# Mutating a minibinder against zebrafish SIGIRR

The target is the SIGIRR protein of Danio rerio: MKMYDAYISYVNNENDRKFVNFILKPHLENKYSHKLLLNDTNILPGAEPSAELLMNISRCQRLIVVLSQSYLEQEWCTTNFRQGLWHLIELSRKPIFIIFQSQQKQISQDISQQLRQHQPSITMITWGAHSMTPSSGFWKELALVMPRKHHHHHH

The starting design is a minibinder of 92 residues: EEEYEDEEVTEIEVGDDEEDLVEKAEEILEEIRSSDDVLSSDTTRVYKLRTSSGKTYIFVVWVYVKNGRIRITAALPAEDDDEGIWYKSVSR

Backbone model:
Amino acid sequence: MKMYDAYISYVNNENDRKFVNFILKPHLENKYSHKLLLNDTNILPGAEPSAELLMNISRCQRLIVVLSQSYLEQEWCTTNFRQGLWHLIELSRKPIFIIFQSQQKQISQDISQQLRQHQPSITMITWGAHSMTPSSGFWKELALVMPRKHHHHHH
Amino acid sequence: EEEYEDEEVTEIEVGDDEEDLVEKAEEILEEIRSSDDVLSSDTTRVYKLRTSSGKTYIFVVWVYVKNGRIRITAALPAEDDDEGIWYKSVSR
Repeated sequence: MKMYDAYISYVNNENDRKFVNFILKPHLENKYSHKLLLNDTNILPGAEPSAELLMNISRCQRLIVVLSQSYLEQEWCTTNFRQGLWHLIELSRKPIFIIFQSQQKQISQDISQQLRQHQPSITMITWGAHSMTPSSGFWKELALVMPRKHHHHHH
Repeated sequence: EEEYEDEEVTEIEVGDDEEDLVEKAEEILEEIRSSDDVLSSDTTRVYKLRTSSGKTYIFVVWVYVKNGRIRITAALPAEDDDEGIWYKSVSR
């Protein structure tokens, strides 16, 4: 049975696509050998996620959501989007939300509380300019919540 | 905080405008692309590009070597927002 480390949900616009394809995905796949699944074109509209989306997420140990301003503007305004998102995070074992420091005002405490009501185990990690360095707090926190790939055998 | 102890960091002085930053980033990437030693294994090179006005920009080049393929991803983000100055991905 194939098992993916994470499903990455993001909006296919220029800025989010660049972040995922030039920064996030290469680092996780190539430096840490994570196996990723990406296919986000259908996951956000509507209160009922597609059967394909549910199957894809069930194959992943984590759900990563790039919670950008574009993600919020395109979808957050509708009840159907929010219901669909609640469904996804309830199905996910350990959802990870990446938020951009320039957009933290849009991630109000109310939004954070709503997410945690549906899944208390969520992690929110902020991306900023200093996050480019692999030893930064962003990558350290992400590595802590991603599936472990290496074990020390004498432990 | 000792956030940079795990990576080799090189400090370079650059001009103050965006064109100078991009030119330096392209110069660095080309030197890496032509270096057999750097491309022999997974590595990360971090550059602090310090302008004469005192600003510092973080430029990172990731080299990934897997199954005989070499992929190089480079990114120079703007210091004060999410919009990047320059991104490039190349392979060998």

Every structure and effect described here comes from computational prediction, not from measurement.

## Y87->S

Problem: The starting design is our first template, the design each variant is built from and compared with. Its strand residue Y87 rests against the target's helical F22 and I23. What does Y87->S do?

Solution: The variant is expected to be a weaker binder, so the template stays. The prediction cannot place it reliably on the target. Serine keeps a hydroxyl but lacks the ring, which probably leaves these hydrophobic side chains uncovered.

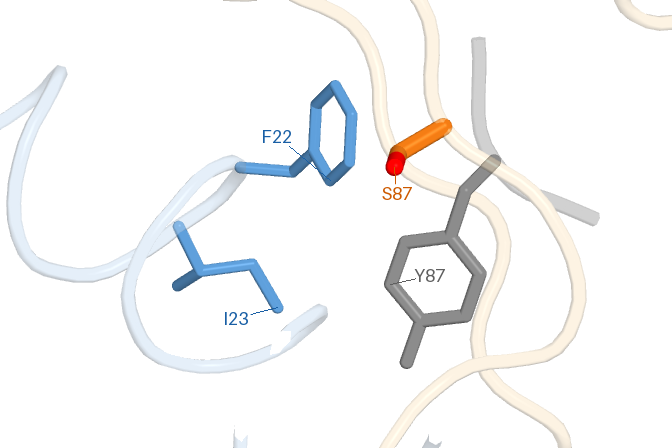
Y87->S beside target F22 and I23, with the old side chain gray, the new one orange and target residues blue. Each close-up shows one of several predicted models, with close polar atoms joined by dashes; only those that persist from model to model count as bonds in the text.

## Y64->V

Problem: On another binder strand, Y64 lies against the target's P26, N30 and K31. Valine is comfortable in strands, so how does Y64->V fare?

Solution: It comes out behind in the prediction and is dropped. No dependable binding arrangement emerges. Valine may suit the backbone yet be too short to reach the helix that tyrosine touches.

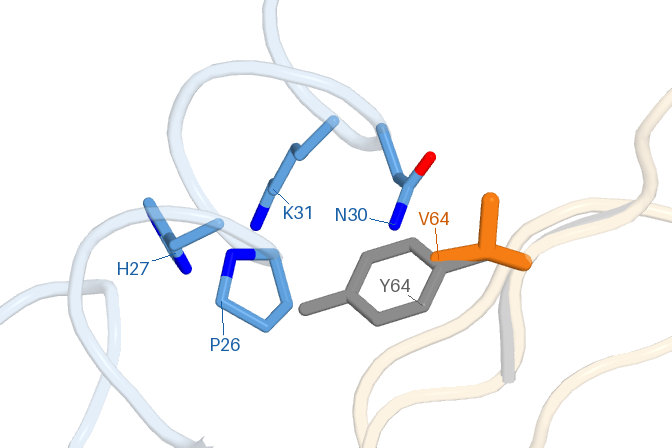
Y64->V overlaid on the template's pose, with target P26, H27, N30 and K31.

## T44->P

Problem: The binder's loop residue T44 touches P134 in a target loop. What follows from T44->P?

Solution: The result is a large predicted gain, and this variant becomes the template. P44 still touches P134, but the binder shifts. Its V46 now meets P134, I58 meets M132 and W62 meets P26, while D82 gives up a hydrogen bond to target S102. Proline restricts the backbone and may hold the loop in a shape that brings more hydrophobic surface to the target.

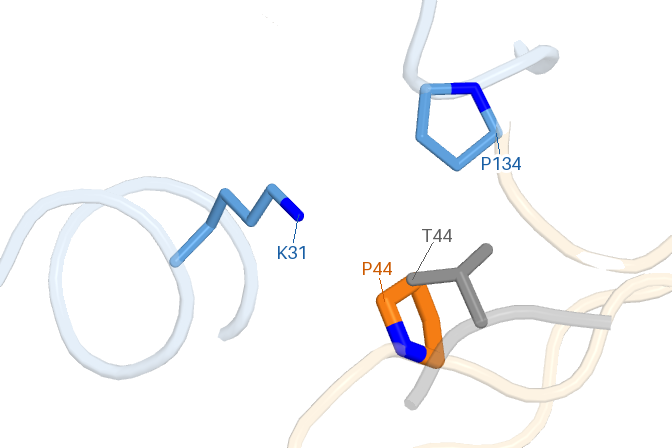
T44->P with target K31 and P134.

## I58->E

Problem: In this template, the binder's strand residue I58 sits against target M132. How does I58->E compare?

Solution: The mutation is predicted to be severely damaging, and isoleucine stays. The variant's position on the target becomes uncertain. Methionine offers a greasy surface and no countercharge, so a carboxylate here would likely shed water without compensation.

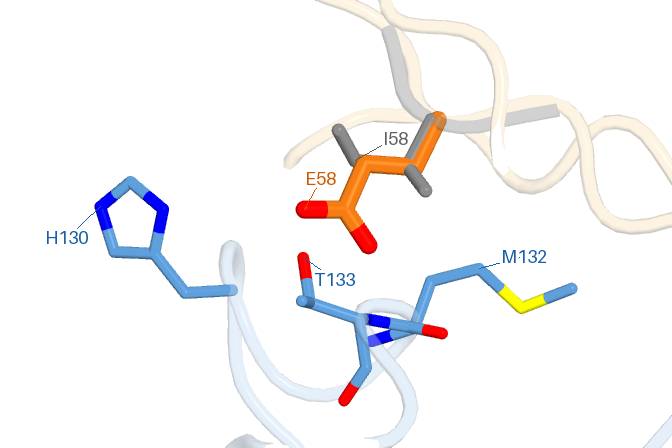
I58->E overlaid on the template's pose, with target H130, M132 and T133.

## K88->Q

Problem: The binder's strand residue K88 only grazes target F22. What happens when K88->Q makes it neutral?

Solution: The variant falls far behind in the prediction and is set aside. It has no trustworthy docked structure. So faint a contact does not explain the result; lysine may matter instead to the binder's own sheet.

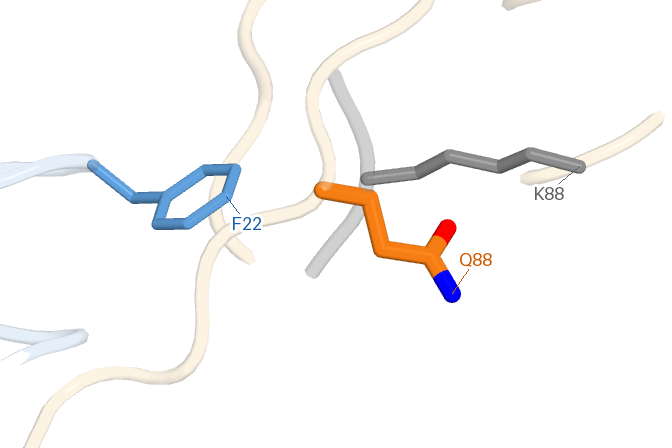
K88->Q overlaid on the template's pose, with target F22.

## E83->Y

Problem: E83, in a binder loop, leans on the target's helical N15. What is the effect of the aromatic replacement E83->Y?

Solution: It is computed to be highly unfavorable and is not kept. Y83 still touches N15 and adds hydrogen bonds to target D16 and Q103. However, binder P77 loses target I23, and binder D80 loses its backbone hydrogen bonds with target S102. Fitting the ring seems to displace the surrounding loop, costing more than the new bonds return.

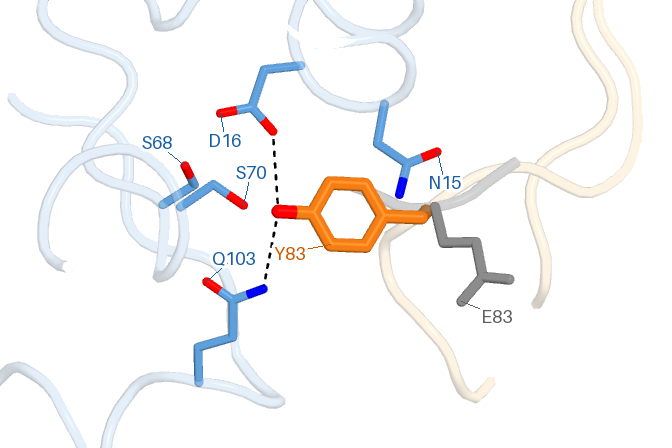
E83->Y with target N15, D16, S68, S70 and Q103.

## D80->E

Problem: The binder's loop residue D80 makes backbone hydrogen bonds with target S102 and touches G128. D80->E keeps the charge and adds a methylene group. Where does that leave the design?

Solution: It is expected to be a much weaker binder, and aspartate stays. The prediction does not settle on a placement. Charge alone appears insufficient, perhaps because the compact aspartate supports the loop shape needed for close backbone contact.

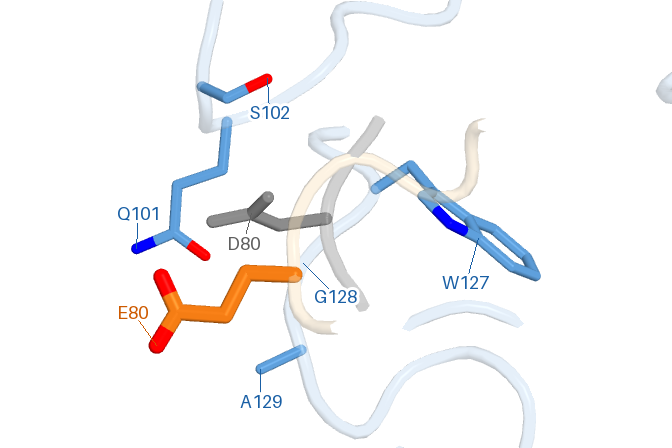
D80->E overlaid on the template's pose, with target Q101, S102, W127, G128 and A129.

## E5->K

Problem: E5, in a loop near the binder's N-terminus, just brushes target S135. What comes of reversing its charge with E5->K?

Solution: A large predicted loss follows, leaving the template unchanged. K5 only skims target K31 and S135. Elsewhere, binder E1 gains a salt bridge with target R148, and binder D81 reaches target W127. But the binder's A75 leaves F22, and its D80 loses the backbone hydrogen bonds with S102. These distant losses may account for the outcome, though the contacts at position 5 do not explain them.

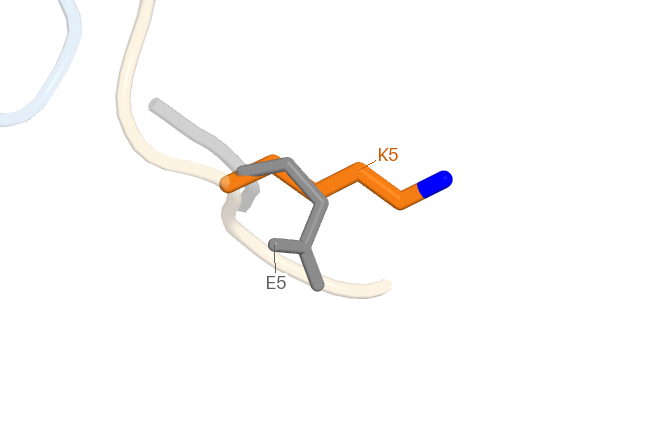
E5->K, with no target residue close enough to be drawn.

## D80->L

Problem: Return to binder D80, which touches target G128 and bonds through its backbone to S102. How does the hydrophobic mutation D80->L do?

Solution: This is predicted to be very damaging and is discarded. The variant cannot be positioned with confidence. Leucine branches at the same carbon as aspartate but is bulkier and nonpolar. Taken with glutamate, it suggests that this loop needs aspartate's combination of small size and polarity.

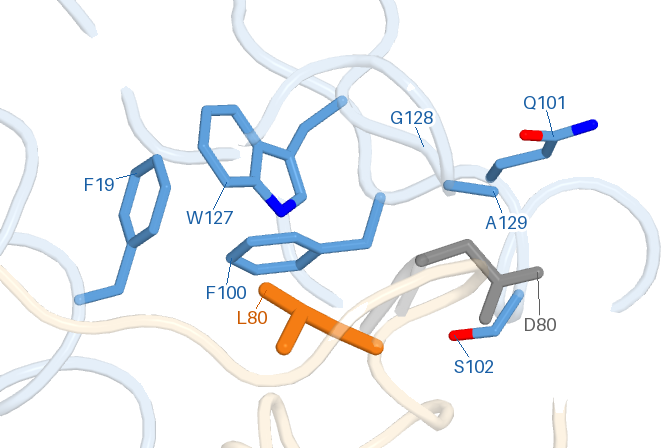
D80->L with target F19, F100, Q101, S102, W127, G128 and A129.

## E7->D

Problem: The binder's loop residue E7 touches target P134 and hydrogen-bonds to S135, including its backbone. What does shortening it with E7->D bring?

Solution: The mutation is computed to be favorable, and the variant becomes the template, carrying both P44 and D7. Aspartate preserves the hydrogen bonds and the P134 contact, and now also nestles against S135. The shorter side chain plausibly makes the same bonds with a closer fit and less flexibility to give up.

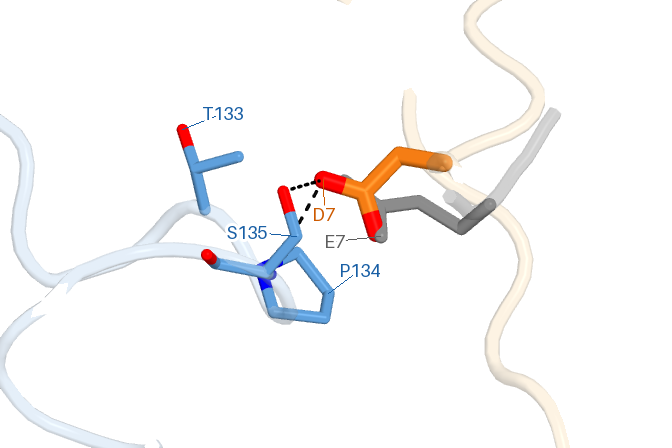
E7->D with target T133, P134 and S135.

## W62->Y

Problem: From a binder strand, W62 spreads across the target's helical P26, H27, N30 and K31. What happens when W62->Y exchanges one aromatic residue for another?

Solution: The prediction puts the variant well behind, so tryptophan remains. Y62 touches H27 and hydrogen-bonds to it, but loses P26, N30 and K31. The broad indole ring apparently contributes more through coverage than tyrosine does through its hydroxyl.

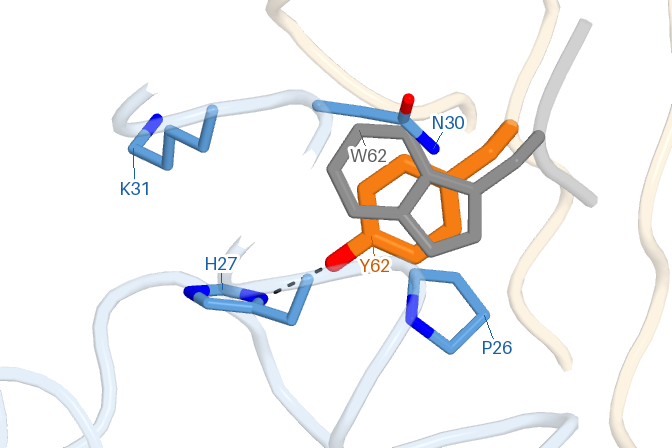
W62->Y with target P26, H27, N30 and K31.

## V63->I

Problem: V63 lies between W62 and Y64 on the same binder strand and has no consistent contact with the target. What does V63->I do?

Solution: It is computed to be strongly unfavorable and is not carried forward. I63 has no lasting target contact either, but the binder moves. Its W62 gains I23 and M132 and its Y64 gains P26, while its D7 and V46 lose their close contact with P134 and its I58 leaves M132. Neighboring strand residues point opposite ways, so the extra bulk may alter the binder's internal packing and thereby its binding face.

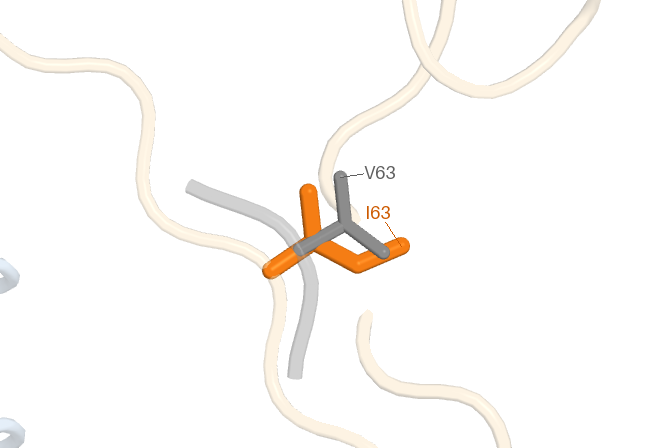
V63->I with the old binder overlaid on the new pose and no target residue close enough to be drawn.

## D82->E

Problem: The binder's loop residue D82 touches target F100, hydrogen-bonds to Q103 and lies near the like charge of D16. How does the longer side chain of D82->E fare?

Solution: The variant is expected to be a far weaker binder, and D82 is retained. No reliable complex is predicted. Glutamate might overshoot Q103 or move closer to D16, but neither idea can be checked without a dependable structure.

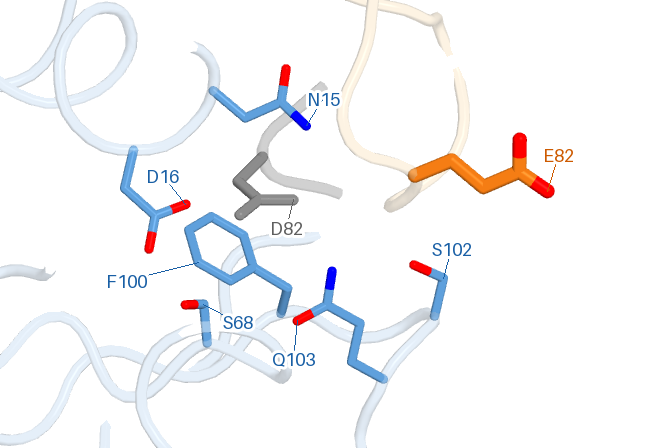
D82->E overlaid on the template's pose, with target N15, D16, S68, F100, S102 and Q103.

## E5->D

Problem: In the current template, binder E5 makes no persistent contact with the target. What results from E5->D, which preserves its charge?

Solution: The predicted loss is large, so glutamate stays. The variant's placement is uncertain, and the contacts offer no explanation. Since lysine and aspartate both lose here, charge alone is unlikely to be the reason.

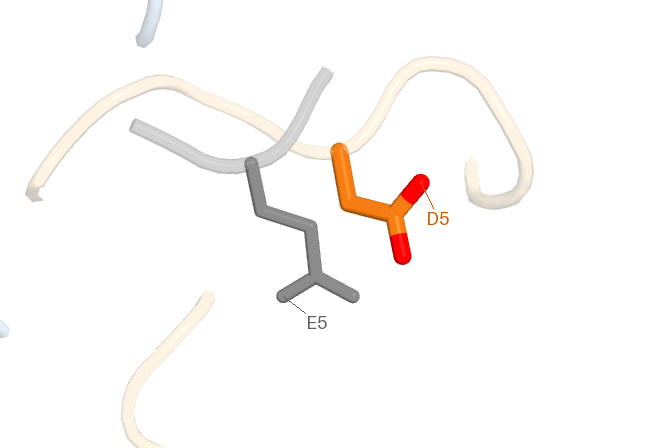
E5->D overlaid on the template's pose, with no target residue close enough to be drawn.

## K88->F

Problem: Binder K88 still makes only glancing contact with target F22. What happens when K88->F puts an aromatic ring there?

Solution: The variant comes out far behind in the prediction and is dropped. F88 is no more than marginally in touch with F22, and the binder shifts. Its T73 gains F22, A75 trades F22 for I23, and E83 hydrogen-bonds to S102, while Y64 loses N30 and P77 loses I23. As with glutamine, the cause is probably indirect, with lysine helping to maintain the strand arrangement.

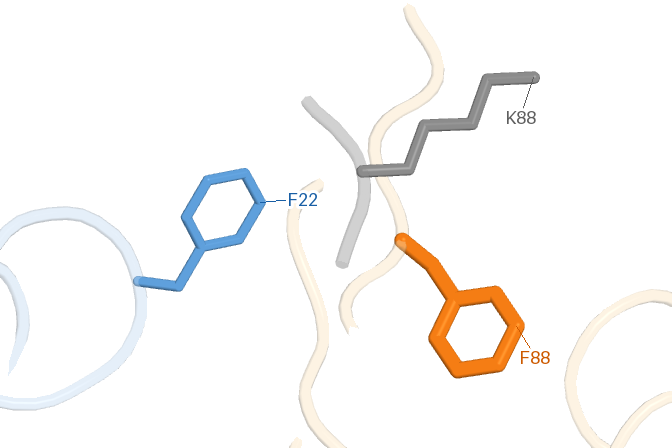
K88->F with target F22.

## What the target wants from a binder

The best design carries T44->P and E7->D. It comes out far ahead of the start in the prediction, with a confidently modelled interface.

Its sequence is: EEEYEDDEVTEIEVGDDEEDLVEKAEEILEEIRSSDDVLSSDTPRVYKLRTSSGKTYIFVVWVYVKNGRIRITAALPAEDDDEGIWYKSVSR

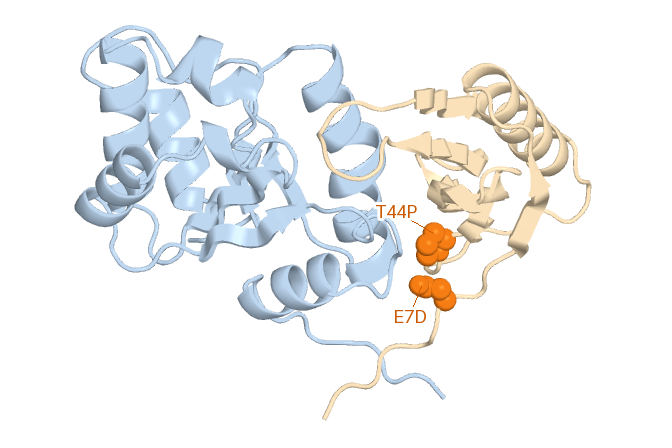
The final complex, with the target pale blue, the binder pale orange and the side chains that differ from the start as orange spheres.

The predictions favor large aromatic residues against the target's helical surface: binder Y87 on K18, F22 and I23, W62 on P26, H27, N30 and K31, and Y64 on N30. Smaller replacements lose at each of these positions.

At the target loop running from M132 to S135, they favor compact nonpolar side chains, with binder I58, V60 and P77 on M132, and P44 and V46 on P134. The short acid D7 supplies hydrogen bonds to S135. Near target F100 to Q103, they favor aspartate at binder positions 80 and 82, preserving backbone bonds to Q101 and S102 and a hydrogen bond to Q103.

The predictions argue against putting charge beside target M132, enlarging binder residues 80, 82 or 83, and accepting new hydrogen bonds at the expense of established contacts. They also favor keeping binder E5, V63 and K88, where every mutation tried is computed to be costly despite little or no contact with the target.